User: The target is a BolA family transcriptional regulator from Gammaproteobacteria: MRPNELKSLLETAFPGARIEVASPDDVHFQAVVVAETFAGQATLARHRMVYAALGKRMGGEVHALSLRTLTPAEAEGG
The starting antibody Fv is: VH: EVKLVESGGGLVKPGGSLKLSCAASGFSLSSHSMSWVRQTADKRLEWVASILRLGYTRYSGSVKGRFTISRDIARNILYLQMSSLRSEDTAMYYCARDAFFGFYFDHWGQGTLVTVSS VL: DVVVTQTPLSLPVSLGDQASISCRSSEVFDDYYDFASLEWYLQKPGQSPKLLIYKASNRAPGVPDRFSGSGSGTDFTLKISRVEAEDLGVYYCFDQTSVPYKFGGGTKLEIK

Here is the predicted structure of the unmutated complex.
Amino acid sequence: MRPNELKSLLETAFPGARIEVASPDDVHFQAVVVAETFAGQATLARHRMVYAALGKRMGGEVHALSLRTLTPAEAEGG
Amino acid sequence: EVKLVESGGGLVKPGGSLKLSCAASGFSLSSHSMSWVRQTADKRLEWVASILRLGYTRYSGSVKGRFTISRDIARNILYLQMSSLRSEDTAMYYCARDAFFGFYFDHWGQGTLVTVSS
Amino acid sequence: DVVVTQTPLSLPVSLGDQASISCRSSEVFDDYYDFASLEWYLQKPGQSPKLLIYKASNRAPGVPDRFSGSGSGTDFTLKISRVEAEDLGVYYCFDQTSVPYKFGGGTKLEIK
Repeated sequence: MRPNELKSLLETAFPGARIEVASPDDVHFQAVVVAETFAGQATLARHRMVYAALGKRMGGEVHALSLRTLTPAEAEGG
Repeated sequence: EVKLVESGGGLVKPGGSLKLSCAASGFSLSSHSMSWVRQTADKRLEWVASILRLGYTRYSGSVKGRFTISRDIARNILYLQMSSLRSEDTAMYYCARDAFFGFYFDHWGQGTLVTVSS
Repeated sequence: DVVVTQTPLSLPVSLGDQASISCRSSEVFDDYYDFASLEWYLQKPGQSPKLLIYKASNRAPGVPDRFSGSGSGTDFTLKISRVEAEDLGVYYCFDQTSVPYKFGGGTKLEIK
């Protein structure tokens, strides 16, 4: 999986979100997802929303993923 | 070789301000999330603040509203602006780098001591 | 807020012993590949902390295989299969799943 492919999948799943994806080796990924839909959600719930968006790709094409999930308010220094 | 060097610590009175610096070499601050972690005299460690690669910031509850993490990418320096200092802020302050592909501290500086005392 | 409890606070050993250190977080549970944003650090006297284990069970580069991390959910363990003199110091677990990120109180590994 290439970082830009993962970014595009997440952009489709979280319309209007700001998304960063980085990977040094196309195997280990770091993603930051800034989305309003995370408001009021605990971290585990936010992570499960991301995993659900990736579906069958989790454990296959997306082998290892480190997440930061923020609301826009949190991204502004909150 | 990755190297992190903190400076700017010292003695300050309660209510005072201090700005810490962390000079980074061997990598670009634009490529890694960075954090400040402090250690009190009883050897407890406390996460203070983080700045993510794109500049998003996170703060512990004990410093939120009083401390500001920032960076100068061109000079490759991480900062911690501390205001309204309290005796509880007395600690050795470390800067720490997250790994490129994850969130865990793969390098730490040697620390700079901040003492808040009357 | 998250509470991270580390036990024991002091762990006296003889060289060559097995050592086991426990870390419990009051919340945070992730059942996928990013499940345990839990690390272990060692701080030797007069030094900065150094990474031993990341994501609960992965050894950092250069860490001997006598160190192993395990656990899931809220309960995590660091084991040292045969303690050597260079292993002495204070061990910290760190849970950075949700803000505020929290260190355990530390475990001092020392000679009996």
Where does it sit?

Reply: Its heavy-chain loops cover the target's strands around Glu20, Gln30 and Arg68, while light-chain loops reach Arg68 and the helical Thr43, Leu44 and Tyr51. All structures and outcomes here are computed, with nothing measured. Numbering is sequential along each chain; antibody residues are marked VH or VL, and unmarked residues are the target's.

User: The first round is VH R53Y+L54R. Both original residues touch Glu20, VH Arg53 through a salt bridge. What happens?

Reply: The pair comes out far behind in the prediction, with no reliable pose. Losing the salt bridge may matter, but the mutations cannot be judged separately.

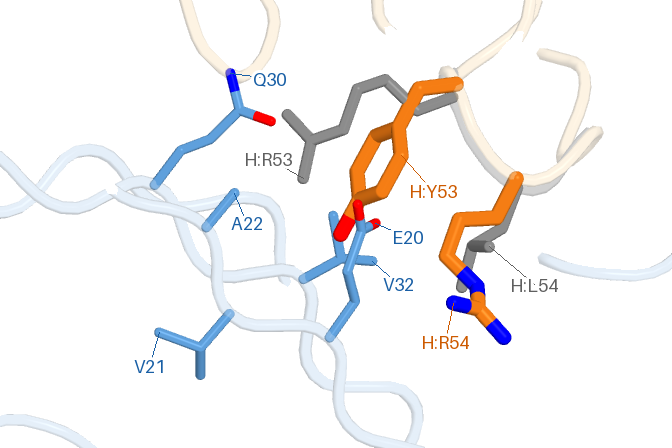
VH R53Y+L54R is overlaid on the earlier pose near Glu20, Ala22 and Val32, with old side chains gray, new ones orange and target residues blue. Here and below, any dashes link polar atoms that lie close in one sampled model; the discussion ignores those that don't recur across predictions.

User: What about VL F35N, where the phenylalanine has no steady target contact?

Reply: It is superior by the score and becomes the baseline. VL Asn35 hydrogen-bonds to Tyr51 and the Leu65 backbone, so a small amide probably reaches polar partners that the ring cannot use.

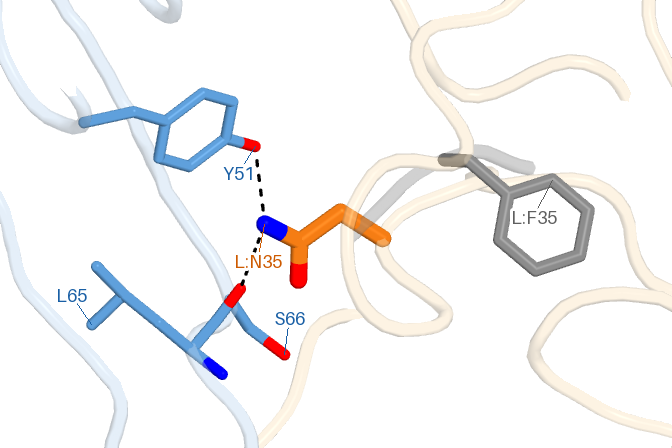
VL F35N is shown with Tyr51, Leu65 and Ser66.

User: VL Val99 also lacks a steady contact. How does V99L do?

Reply: It comes out behind the baseline. The leucine finds no partner either. Elsewhere, VL Asp31 and VL Tyr33 settle against Tyr51, while contacts from VH Leu52, VH Tyr56 and VL Asp30 are lost. No local contact explains the result.

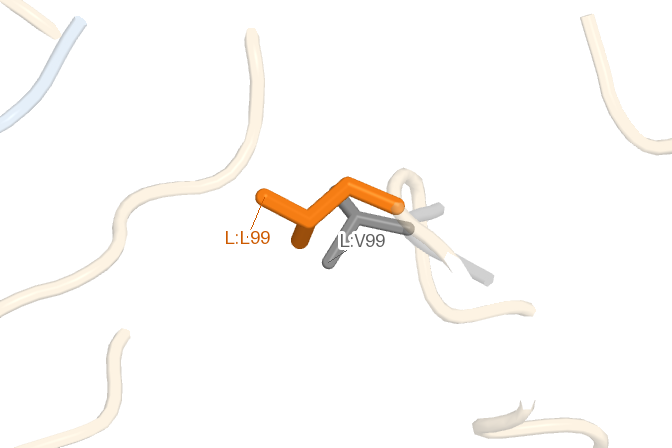
VL V99L is shown with no target residue close enough to draw.

User: VH Leu54 rests against Glu20. What does L54K do?

Reply: By the score, it is inferior. The lysine still touches Glu20 but forms no salt bridge, and VH Arg53 loses its own. A second positive charge may disturb the existing pairing.

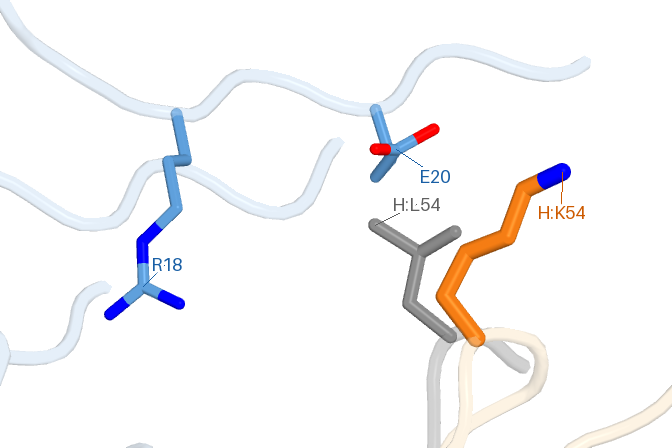
VH L54K is shown with Arg18 and Glu20.

User: And VL Y32L, replacing a ring that lies against Tyr51 and Met58?

Reply: The prediction puts it behind. The leucine makes no steady contact, and VL Asp30 lets go of Leu44, His47 and Tyr51 as other loop residues move onto Tyr51. Hydrophobic character alone seems insufficient here.

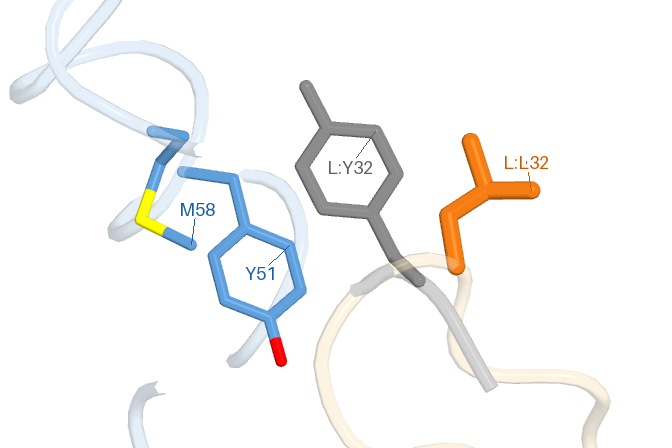
VL Y32L is shown with Tyr51 and Met58.

User: VL Y32E+Q96S changes that same tyrosine and a glutamine that hydrogen-bonds to Arg68. How does it fare?

Reply: It is far inferior by the score, and no dependable pose emerges. Disturbing the helical patch and the Arg68 bonds together may be too much, though each mutation's share is unknown.

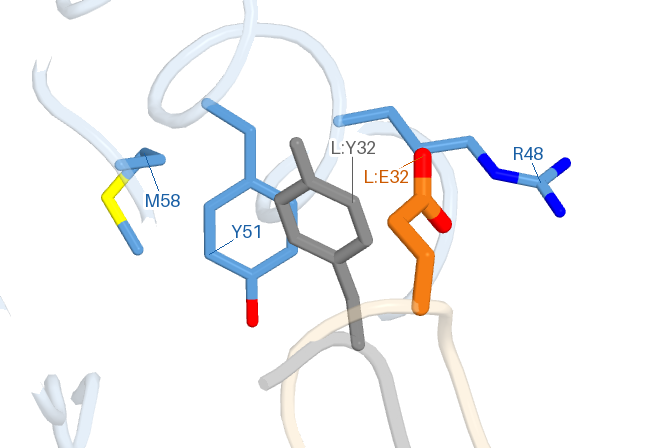
VL Y32E is shown with Arg48, Tyr51 and Met58.

User: What if VL Y32N alone replaces the ring on Tyr51 and Met58?

Reply: That comes out behind. Like leucine, asparagine loses both contacts, and the loop rearranges in the same way. With polar and nonpolar replacements both trailing, the ring's size and shape probably matter in this baseline.

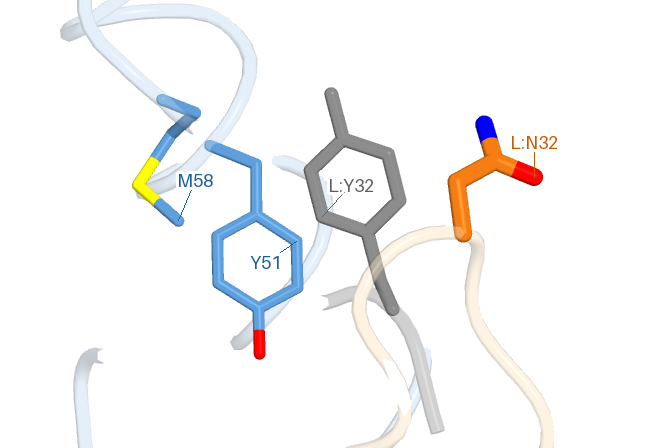
VL Y32N is shown with Tyr51 and Met58.

User: Next is VH F101P+VL V99L. The phenylalanine touches Pro24, and the valine has no steady partner.

Reply: This pair comes out far ahead in the prediction, and both mutations enter the baseline. VH Pro101 nestles against Pro24, His28, Phe29 and Gln30. Its backbone hydrogen-bonds to Gln30, as that of VH Gly102 did before, and VH Phe100 also reaches Gln30. VL Leu99 only grazes Gly78. Since VL V99L alone trails, the proline is the likelier cause, perhaps by stiffening the loop in a shape that fits, although it is never tested alone.

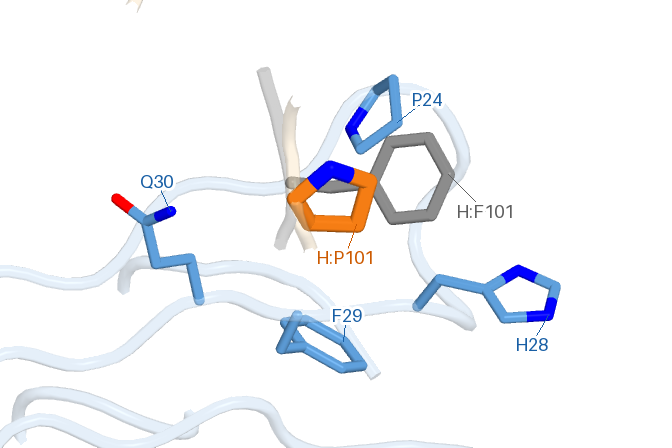
VH F101P is shown with Pro24, His28, Phe29 and Gln30.

User: VH Phe103 lies across Gln30, Ser66, Leu67 and Arg68. What comes of F103V?

Reply: It falls far behind, and the complex can no longer be placed with confidence. Valine is probably too short to bridge these strands as the broad ring does.

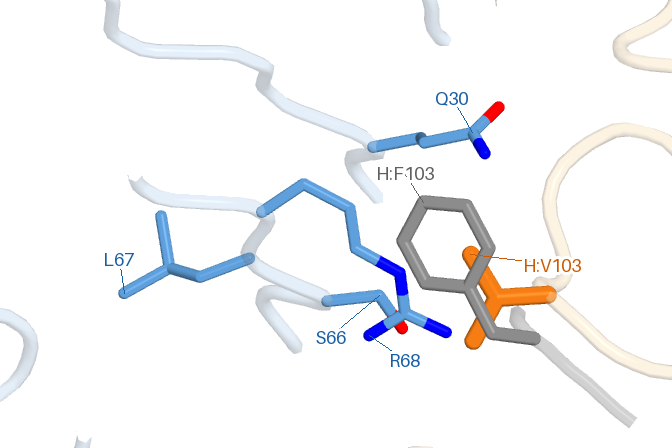
VH F103V is shown with Gln30, Ser66, Leu67 and Arg68.

User: How about VL D31Y, where the aspartate hydrogen-bonds to Tyr51?

Reply: The score is about level, so the baseline stays. The tyrosine makes no steady contact, and some VH contacts shift. That hydrogen bond appears dispensable.

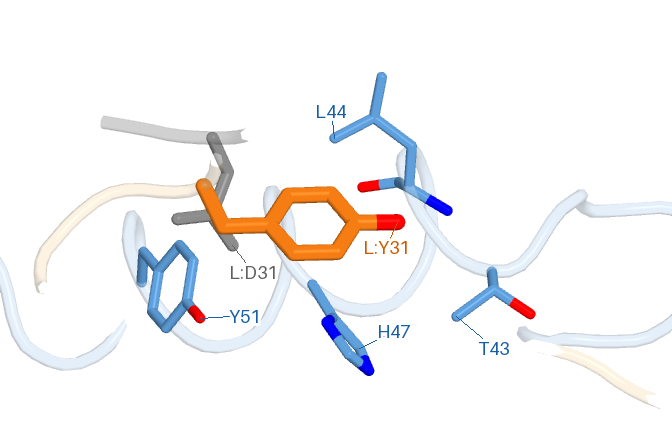
VL D31Y is shown with Thr43, Leu44, His47 and Tyr51.

User: VH Phe100 covers Ala22, Ser23, Pro24 and Gln30. What is the result of F100R?

Reply: The variant is far inferior by the score and has no trustworthy pose. This uncharged patch probably suits a flat, nonpolar ring better than a flexible, charged chain.

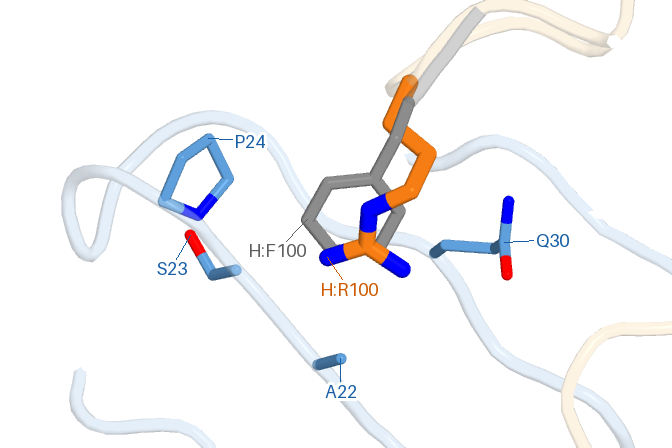
VH F100R is overlaid on the earlier pose with Ala22, Ser23, Pro24 and Gln30.

User: VH Arg58 sits close to the target's Arg68. How does R58L compare?

Reply: It comes out ahead and is carried forward. VH Leu58 packs against Leu70 and Ala75, and VH Tyr56 gains Arg18, Gly77 and Gly78, though some contacts elsewhere go. The mutation likely relieves repulsion between positive charges while supplying a nonpolar partner for Leu70.

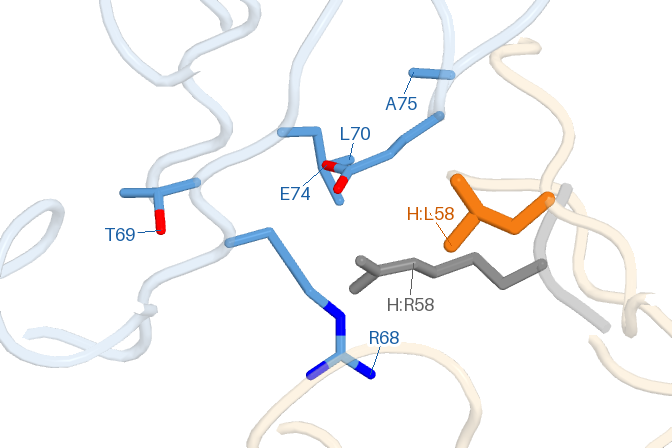
VH R58L is shown with Arg68, Leu70 and Ala75.

User: VH Pro101 now touches Pro24, His28 and Gln30, with backbone hydrogen bonds to Gln30 and Ser66. What about P101V?

Reply: Valine is inferior by the score. It touches Pro24, Phe29 and Gln30 but loses His28 and those backbone bonds, and VH Phe100 slips off Ser23 and Gln30. This supports the idea that proline shapes the loop, since a similarly sized side chain cannot stand in.

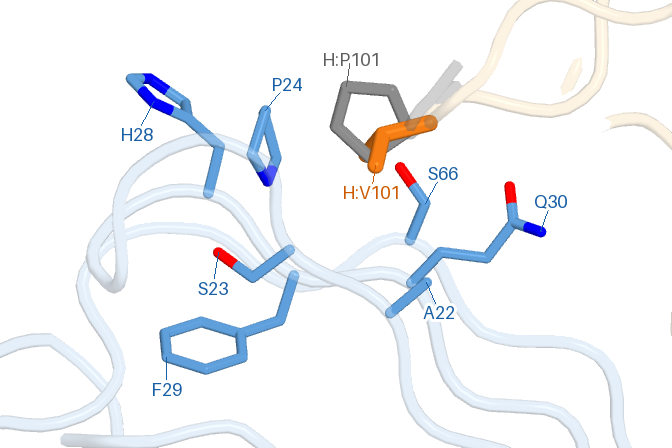
VH P101V is shown with Pro24, His28, Phe29, Gln30 and Ser66.

User: And VH Y56D? The tyrosine spans Arg18, Val34, Ala75, Gly77 and Gly78.

Reply: The prediction is roughly a tie, leaving the baseline unchanged. The aspartate keeps only Arg18, now through a salt bridge, which may offset the lost packing.

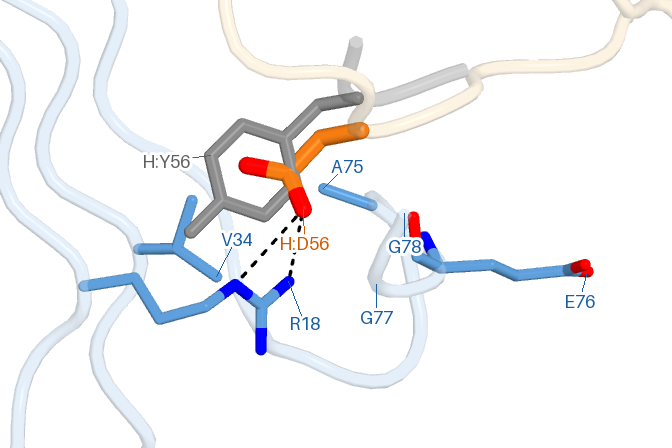
VH Y56D is shown with Arg18, Val34 and Ala75 through Gly78.

User: In VH L52W+Y59W, the leucine starts on Val32 and the tyrosine on Glu76. Where does that land?

Reply: Far behind the baseline. VH Trp52 reaches Val32, Arg68 and Leu70, but VH Trp59 has no steady contact. The salt bridge to Glu20 disappears, as does packing by VH Tyr56 on Ala75 and VH Leu58 on Leu70. The added bulk may displace neighbours, though neither mutation can be singled out.

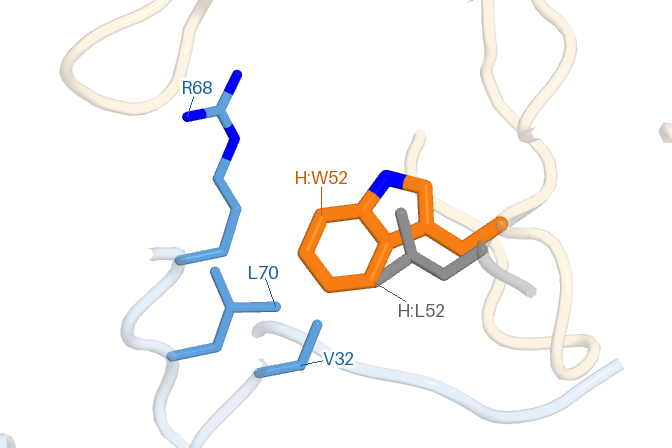
VH L52W is shown with Val32, Arg68 and Leu70.

User: What does VH F100S do in place of the ring on Ala22, Ser23, Pro24 and Gln30?

Reply: It proves inferior by the score. Serine only brushes Gln30, and VH Pro101 loses its backbone bond there. Together with the arginine result, this suggests the patch needs broad nonpolar cover.

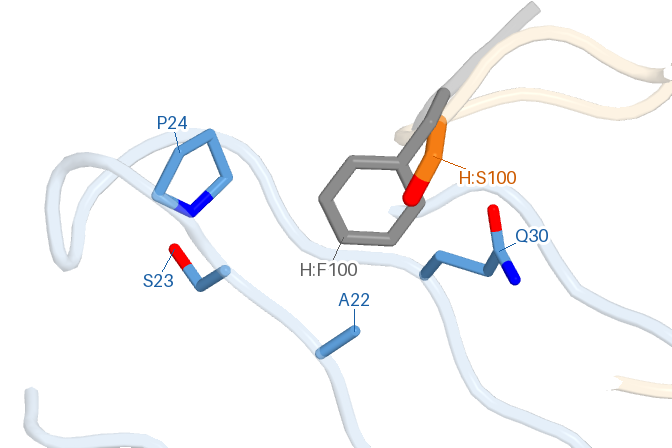
VH F100S is shown with Ala22, Ser23, Pro24 and Gln30.

User: VL Ser98 hydrogen-bonds to Thr43. How does S98T fare?

Reply: It scores about the same, and the baseline stands. Threonine keeps the bond, so the hydroxyl seems to serve equally well with an extra methyl beside it.

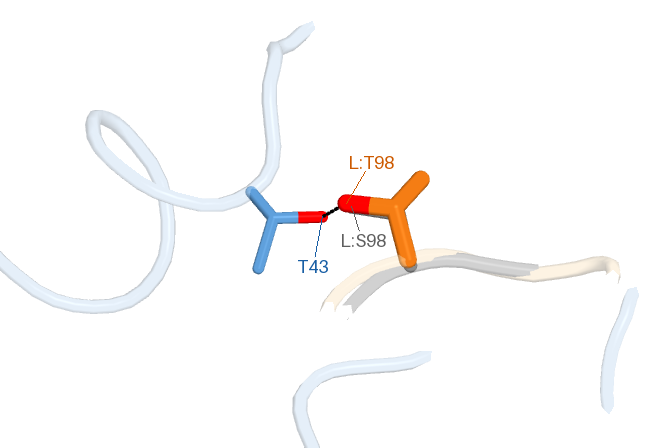
VL S98T is shown with Thr43.

User: Which design is best overall?

Reply: The one carrying VH R58L+F101P and VL F35N+V99L, which comes out far ahead of the start and has a confidently predicted interface: VH: EVKLVESGGGLVKPGGSLKLSCAASGFSLSSHSMSWVRQTADKRLEWVASILRLGYTLYSGSVKGRFTISRDIARNILYLQMSSLRSEDTAMYYCARDAFPGFYFDHWGQGTLVTVSS VL: DVVVTQTPLSLPVSLGDQASISCRSSEVFDDYYDNASLEWYLQKPGQSPKLLIYKASNRAPGVPDRFSGSGSGTDFTLKISRVEAEDLGVYYCFDQTSLPYKFGGGTKLEIK

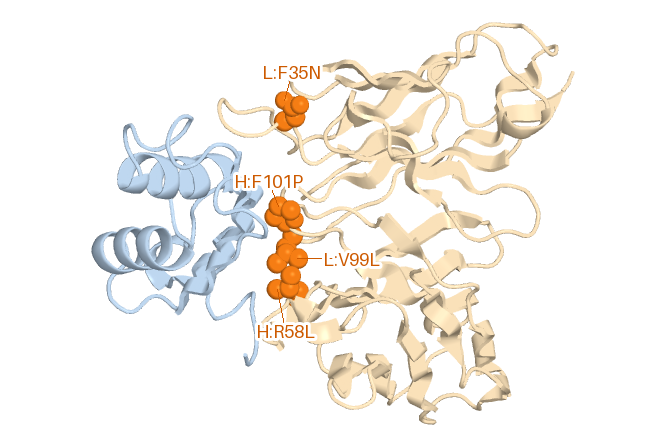
The final complex is shown with the target pale blue, the binder pale orange and the side chains that differ from the start as orange spheres.

User: So what does this target want from a binder?

Reply: The predictions favor a centre of aromatic rings at VH 100 and 103 with proline at VH 101, covering Pro24, Gln30 and Ser66 through Arg68. Beside it, they favor leucine at VH 58 against Leu70, and keeping VH Arg53 paired with Glu20 next to an uncharged VH Leu54. VL Gln96 and VL Tyr101 hydrogen-bond to Arg68, though neither is tested alone.

On the helical side, tyrosine is preferred at VL 32 and asparagine over phenylalanine at VL 35, although neither keeps a steady contact in the final model. There is some latitude at VH 56, VL 31 and VL 98.

The predictions argue against shrinking the central rings, putting arginine at VH 100, placing positive charge at VH 54 or beside Arg68, and adding tryptophans at VH 52 and 59 together.